# Mutating an antibody Fv against a Flavobacterium DUF306 domain-containing protein

Target sequence: MIFKKLIKKSIVLTFIVFFFSCHSKVIKEKERLLNRKWMLVEMDSIPSEILIRNNAYIDMTIKNGEASAYLGCNKFNFSYQFKNSNTFSATNIISTKMFCEETAKIEEIFAKLIPKVNSFNATKAHQLELFINEKKKMRFVAADWD

Starting Fv (VH and VL, each numbered sequentially): VH: EVQLVESGGGLVQPGGSLRLSCAASGFTVSDSTIHWVRQAPGKGLEWVGWINHKHDKEDYADSVKGRFTISADTSKNTAYLQMNSLRAEDTAVYYCARKTFKHSYWGQGTLVTVSS VL: DIQMTQSPSSLSASVGDRVTITCRASQDISTFLAWYQQKPGKAPKLLIYSAAFLQSGVPSRFSGSGSGTDFTLTISSLQPEDFATYYCQQRDDDHPTFGQGTKVEIK

Computed backbone of the complex, before any changes:
């Protein structure tokens, strides 16, 4: 009776440790894939031409967990975190405050969307998609691809 | 100045093997996506495969998958295309290319002829 | 794999002509399309990226348009140096396939 309980607890503990180890490797691999400069090519209903013409991007290459972004005028900085196999969050969003009429709208949309993003997809090796509640809001292409 | 120089082309028998080199200067191979593209005589461009060494990723066209392997040597700033089990339809000029979101740099190409 | 179909396969034109080449993708590729020019014995040269953006040093007589599945390369006034073969390439998925090419010849 006591040996069966001890073996059961050991088996369950072994599976828990194995599960966490595999899950941690998947998260670390996803973070490594995402340490790129990401060119913004789709955001909500904004024409892609405006984003591409303004050289819009999120740069995740500078420091792990820290990102910068640019949409044609102001520089944004924020902290980011990948959790589980598909969870993304961004916090502590700050930006410069220059007045730029041509890009004010796309910067405003970005500033409203990025703190609400809660998941991602990177199935294609050179694309990143960001979602709010299963709705795609942004798509990026790696700067070292095309 | 960005440059890519292919080498290692030549005549090889069907079923043989050959390794092509893509020596790069003006940029770091390991920080880039390097493509191999081929062109059979008188035919169009065919994508062969790519490697991104930094992200440990690579992919291949179905026509060469399992026979061709792309690799990179960071100490030599060089990419390689290892071609095994060569067939007559693999006869082509082979280009390596560095592609980014806004730029495309190509080598001069190297001819591979697979013939008895 | 995404199939890229160019039209026409070849054309004959005179210096000064307006030339239009089309490329159709077998599925939606957004704006992830490039156009290349290739002259005999030379490597391809990038003309247009992201469907519509001219590469640095490309003359303004070249223009690109389209999104989704249908794309067009236009040469507004053909010059002697423009007689070449033109290729589209999609960059949407992990297998960036080319169209079969369009040869532009002197009439």

No experiments stand behind these structures or binding outcomes; all are predictions.

## Design 1: VH N52Y + VH T100I + VL D93V

Judged against the starting Fv, these mutations greatly diminished predicted binding. VH Y52 kept the asparagine's hydrogen bond to target D144 and added packing there and on R36. VH I100 also met D144, while VL position 93 stayed peripheral. However, VH F101 lost its backbone hydrogen bond to target W145, and VH K99 its packing on D146, suggesting that the added bulk displaced CDR-H3. The starting Fv remained the current lead.

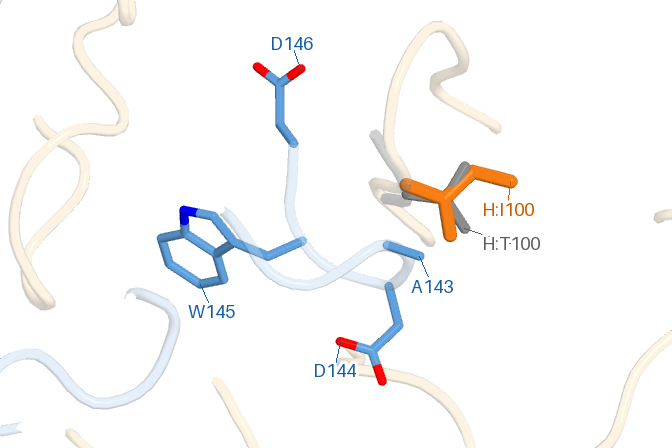
VH T100I, with the old side chain in gray, the new in orange, and target A143, D144, W145 and D146 in blue. Dashes in these pictures mark polar contacts in a single prediction; the text counts only contacts that most of the models share.

## Design 2: VH K99M + VL R91K

In a word, the prediction was neutral, and the lead stood. VH M99 lay against target D146 as the lysine had. VL K91 kept its backbone hydrogen bond to target W145 but lacked the arginine's packing on that residue and its salt bridge and hydrogen bond to D146. Those interactions appeared dispensable in this setting.

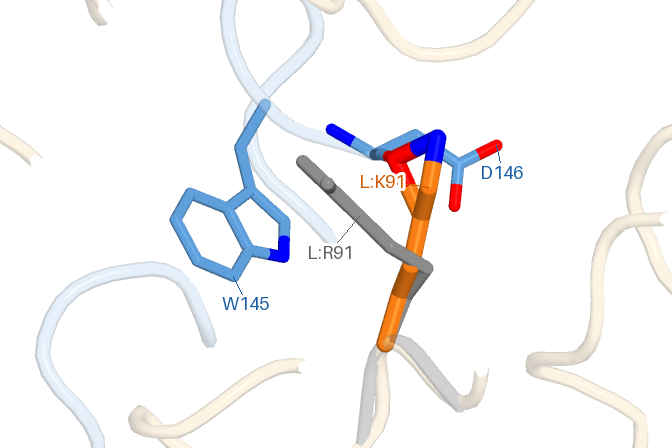
VL R91K beside target W145 and D146.

## Design 3: VH K99F + VH F101G

This pair kept predicted affinity near that of the current lead and was not retained. Glycine removed the VH F101 ring from target M39, V41, I52, V141 and A143, and the backbone hydrogen bonds to A143 and W145 went too. VH F99 only grazed the target. VH T33 gained a backbone bond to target D144, but the contacts did not explain why so large a loss was tolerated.

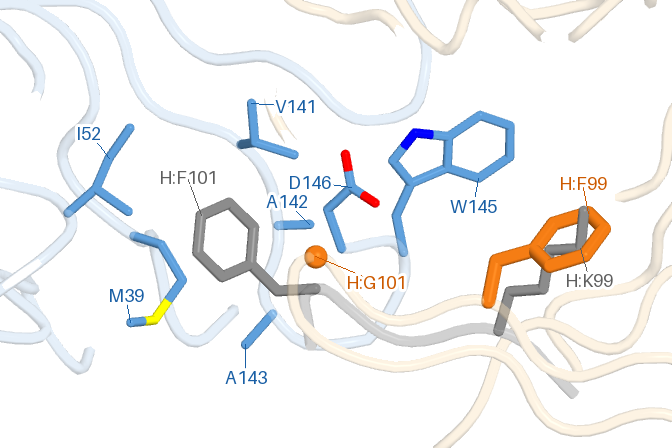
VH F101G and VH K99F among target M39, I52, V141, A143, W145 and D146.

## Design 4: VL R91K + VL D92F

Judged against the current lead, this pair improved predicted binding and was carried forward. VL K91 retained the salt bridge to target D146 and the backbone bond to W145. VL F92 traded salt bridges with target K124 and R139 for packing against K124, keeping its backbone bond to Q127. A lysine's long hydrocarbon stem can support an aromatic ring, which may have helped, although neither mutation was tested alone.

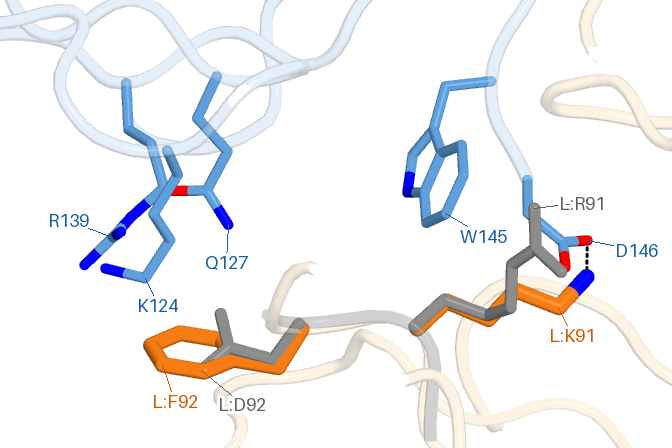
VL R91K and VL D92F with target K124, Q127, R139, W145 and D146.

## Design 5: VH H55Y + VH K102R

If I had to sum up this prediction in a word, it would be neutral. VH Y55 rested on target L33 and R36, as histidine had. VH R102 kept the hydrogen bond to target N55, packed against it and reached the I52 backbone. The extra contacts brought no evident benefit, so the lead was unchanged.

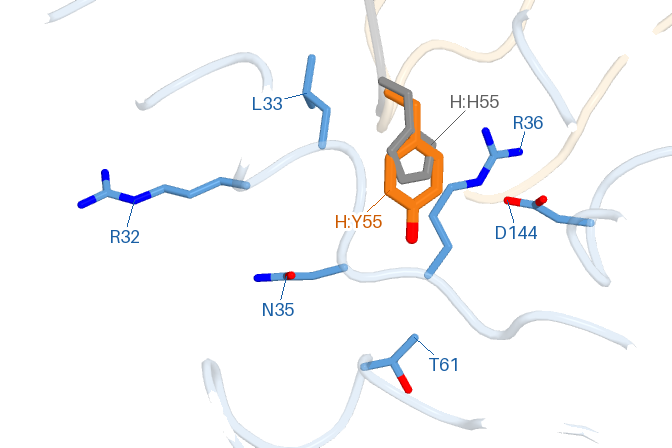
VH H55Y near target R32, L33, N35 and R36.

## Design 6: VL S50N + VL K91R

With the current lead as the baseline, this pair sharply lowered predicted affinity and was dropped. VL N50 touched target I52 as serine had. VL R91 still paired with target D146 but lost the backbone bond to W145, and VH F101 came away from target A143. Arginine had made that bond in the starting Fv, so any misfit probably depended on its changed surroundings.

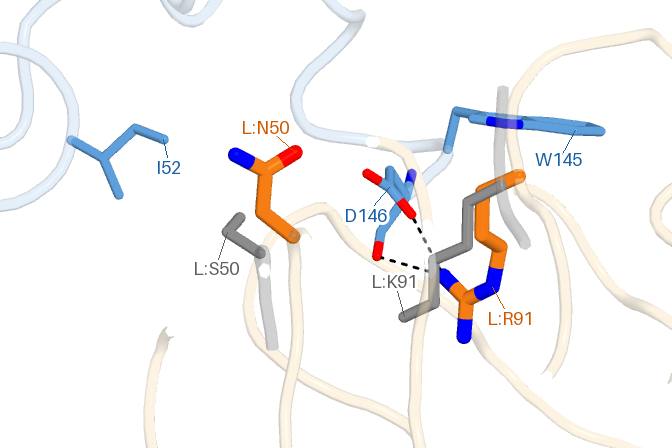
VL K91R and VL S50N with target I52, W145 and D146.

## Design 7: VH F101N + VL S50N

Compared with the current lead, these mutations diminished predicted binding and were not kept. The small, polar VH N101 gave up the phenylalanine's hydrophobic contacts and backbone bonds, and VH K99 lost a salt bridge to target D146. VL N50 stayed against target I52. Since glycine had been tolerated in design 3, loss of the ring was an incomplete explanation.

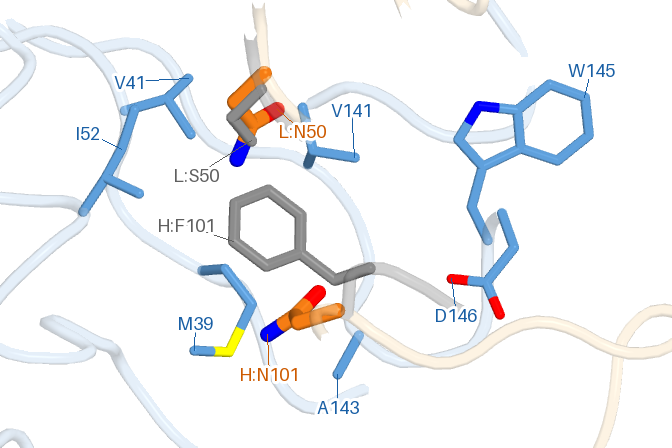
VH F101N and VL S50N among target M39, V41, I52, A143 and W145.

## Design 8: VH D31R + VL F53W + VL F92E

The one-word prediction was worse, and the lead held. VH position 31 remained at the fringe near target D144, and VL W53 covered target E49, I52 and R53 like phenylalanine. VL E92 replaced ring packing with salt bridges to target K124 and R139. Together with design 4, this hinted that packing served better there than charge pairing, which carries a cost in shedding water.

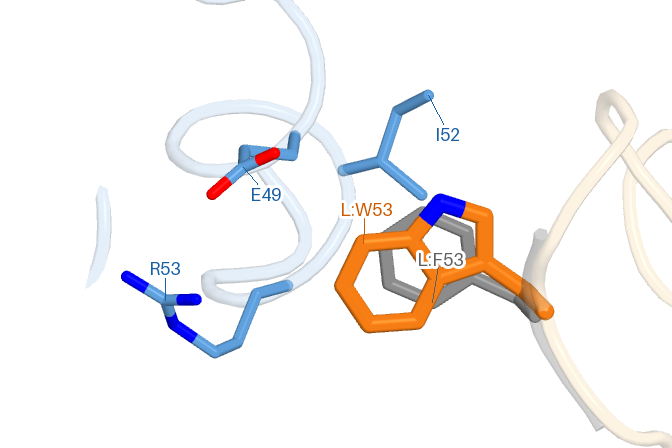
VL F53W beside target E49, I52 and R53.

## Design 9: VL F32Y + VL F53Y + VL K91R

Predicted affinity fell far below the current lead's, and the set was discarded. In the lead, VL F32 had contacted target V41, Q127, R139 and V141, VL F53 the helix around target I52, and VL K91 the target's C-terminus. The mutant could not be placed reliably on the target, so no new contacts could explain the drop.

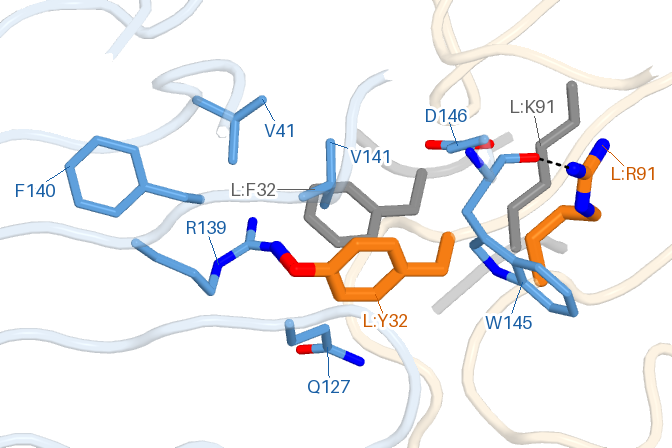
VL F32Y and VL K91R with target V41, Q127, R139, V141, W145 and D146.

## Design 10: VH T100S + VL D94N

Judged against the current lead, this pair weakened modelled binding and was set aside. VH position 100 made only glancing contact either way. VL N94 kept the hydrogen bond to the target A125 backbone and added one to H126, but stopped packing on A125, while VH W50 lost its packing on target H126. The new bond may not have repaid the looser fit.

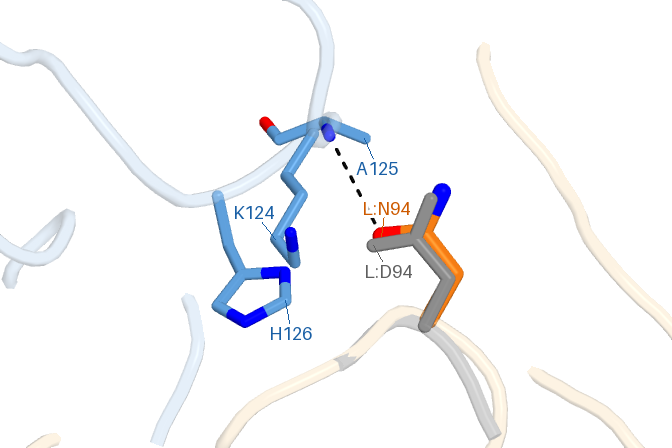
VL D94N near target K124, A125 and H126.

## Design 11: VH T33I + VH N52H + VL F32L

In a word, the prediction was better, and this design became the current lead. VH I33 exchanged threonine's hydrogen bond to the target D144 backbone for packing that extended from W145 to H126 and D144. VH H52 gave up a hydrogen bond to D144, and VL L32 kept only target V141 among the ring's former partners. Elsewhere, VH K99 gained a backbone bond to target D146, VH T100 settled against D144, and VH K57 met L33. Closer packing around the target's tail plausibly outweighed the losses, but no single mutation could be credited.

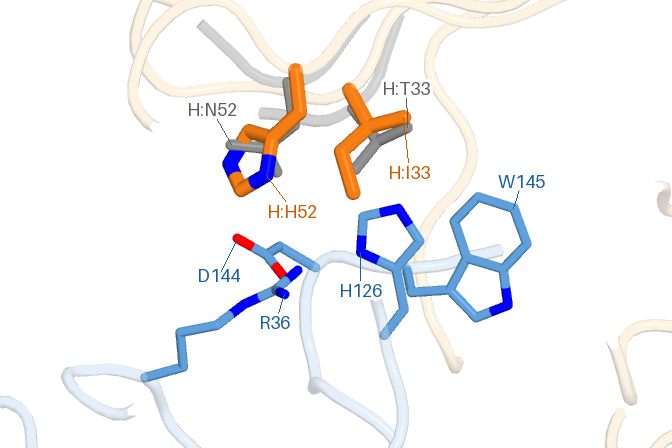
VH T33I and VH N52H with target R36, H126, D144 and W145.

## Design 12: VH H35Y + VH K99N

With the new lead as the baseline, this pair lowered predicted affinity and was not adopted. VH Y35 preserved the contact with target W145. The short, neutral VH N99 lost the lysine's salt bridge, backbone bond and packing with target D146, and VL T31 lost a hydrogen bond to target S48. VH K99 had been replaceable in designs 2 and 3, so it may have mattered more in this lead.

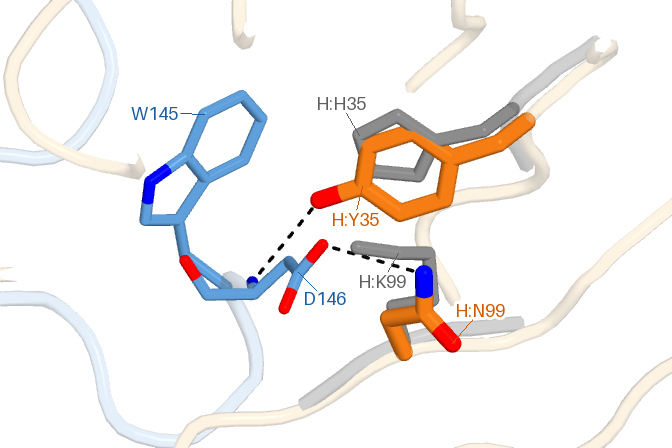
VH K99N and VH H35Y beside target W145 and D146.

## Design 13: VH F101I + VL D94S

Against the current lead, these mutations greatly diminished predicted binding and were dropped. VH I101 still reached target M39, V141 and the W145 backbone, but no longer V41, I52 or A143. VL S94 lost the aspartate's hold on target K124 and A125. Despite some new contacts elsewhere, VH I33 and VH W50 both left target H126, suggesting a wider loosening.

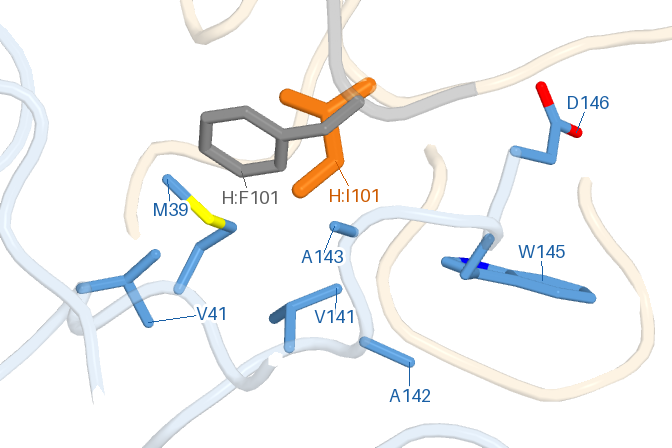
VH F101I among target M39, V41, V141, A143 and W145.

## Design 14: VH I33Y + VL F53L

Summed up in a word, the prediction was worse, leaving the lead in place. VH Y33 hydrogen-bonded to target R36 and the A125 backbone, but neither it nor VH W50 now packed against H126. VL L53 lost target E49. CDR-L3 gained hydrogen bonds to target H126, yet, as in design 10, these apparently did not make up for lost packing.

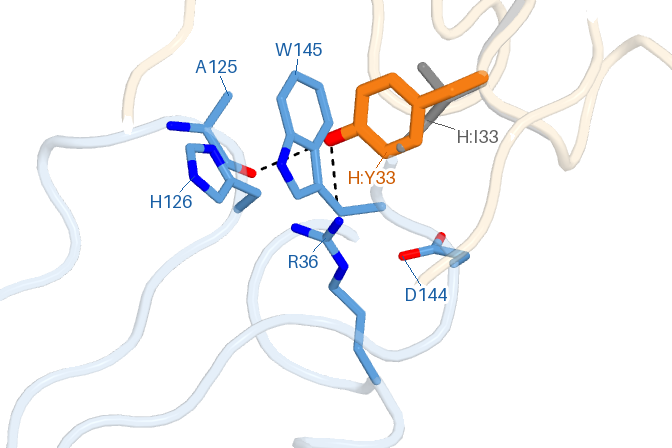
VH I33Y with target R36, A125, H126, D144 and W145.

## Design 15: VH I33R + VH F101L + VL S50V

Relative to the current lead, this set lowered predicted affinity steeply and was discarded. It altered the residues packed against the target's tail, its hydrophobic strand surface and I52. A charge at VH position 33 may have been hard to bury, but no dependable model of the complex emerged to check that idea.

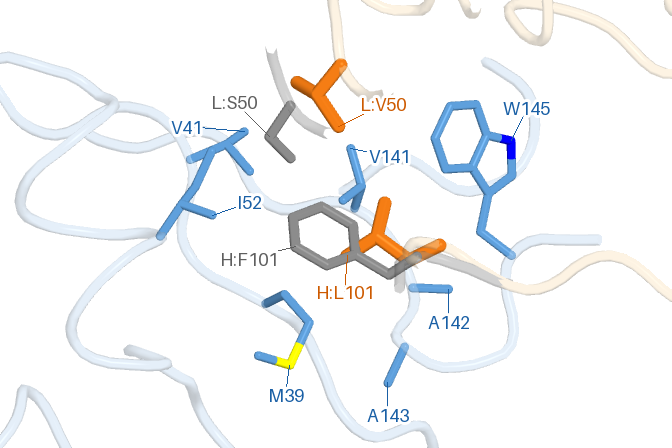
VH F101L and VL S50V with target M39, V41, I52, V141 and A143.

## Design 16: VH K102R + VL F53R

Judged against the current lead, this pair conferred no clear change in predicted binding and was not retained. VL R53 formed a salt bridge with target E49 while still lying along I52 and R53. VH R102 lost the hydrogen bond to target N55, and VL T31 its bond to S48. Gains and losses may have cancelled.

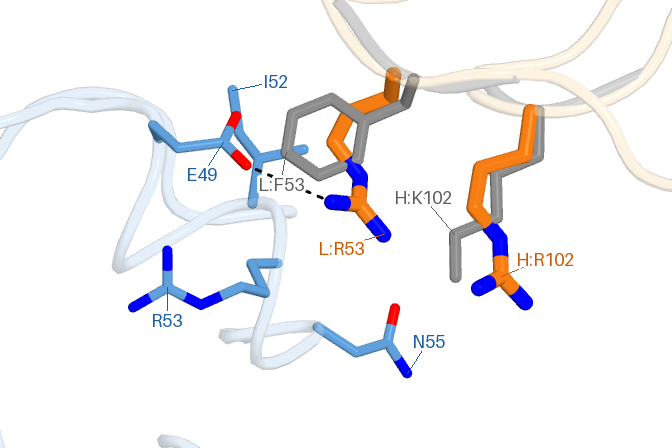
VL F53R and VH K102R near target E49, I52, R53 and N55.

## Design 17: VH H55R + VH K99R + VL Q90L

In brief, the prediction was much worse, and none of these mutations was kept. VH R55 added hydrogen bonds to target R32 and N35 and a salt bridge to D144, but sat close to the like-charged R36. VH R99 preserved the interactions with target D146, and VL position 90 had no stable target contact before or after. Packing was lost between VH W50 and target W145, VH T100 and D144, and VH F101 and A143. Repulsion or reshaped loops could have been responsible.

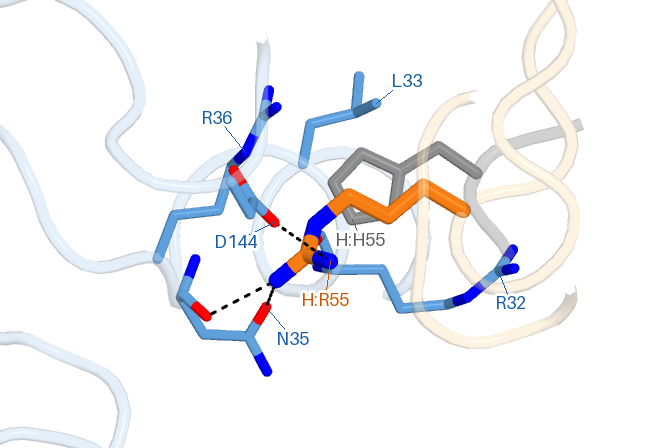
VH H55R among target R32, L33, N35, R36 and D144.

## The final design: VH T33I + VH N52H + VL F32L + VL R91K + VL D92F

Design 11 was the best overall, with predicted binding far better than the starting Fv's and a confidently modelled interface.

Final sequence: VH: EVQLVESGGGLVQPGGSLRLSCAASGFTVSDSIIHWVRQAPGKGLEWVGWIHHKHDKEDYADSVKGRFTISADTSKNTAYLQMNSLRAEDTAVYYCARKTFKHSYWGQGTLVTVSS VL: DIQMTQSPSSLSASVGDRVTITCRASQDISTLLAWYQQKPGKAPKLLIYSAAFLQSGVPSRFSGSGSGTDFTLTISSLQPEDFATYYCQQKFDDHPTFGQGTKVEIK

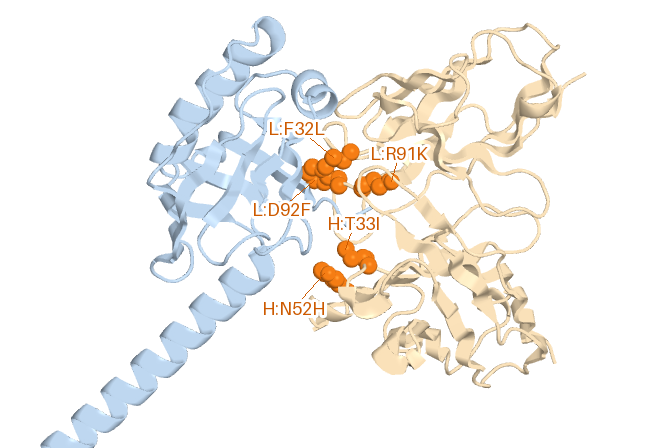
The whole final complex, with the target in pale blue, the binder in pale orange and side chains that differ from the start as orange spheres.

## What this target wanted from a binder

The predictions favored enclosing the target's C-terminal tail. VH I33, VH H35, VH W50 and VL P96 surrounded target W145 with aliphatic and aromatic surface, while lysines at VH 99 and VL 91 paired with target D146. Nearby, the preferred combination had an aromatic residue at VL 92 against target K124 and R139, and aspartate at VL 94 against A125.

Phenylalanine at VH 101 covered the target's hydrophobic patch around M39, V41 and V141, with VL L32 alongside. Every design replacing that phenylalanine fared worse, except VH K99F + VH F101G. VH 55, VH 102 and VL 53 accepted some substitutions without predicted gain.

The predictions argued against trading packing on target H126 for hydrogen bonds, returning arginine to VL 91 beside VL F92, and placing positive charge next to target R36. Because all mutations came in groups, these preferences remained inferences from combinations.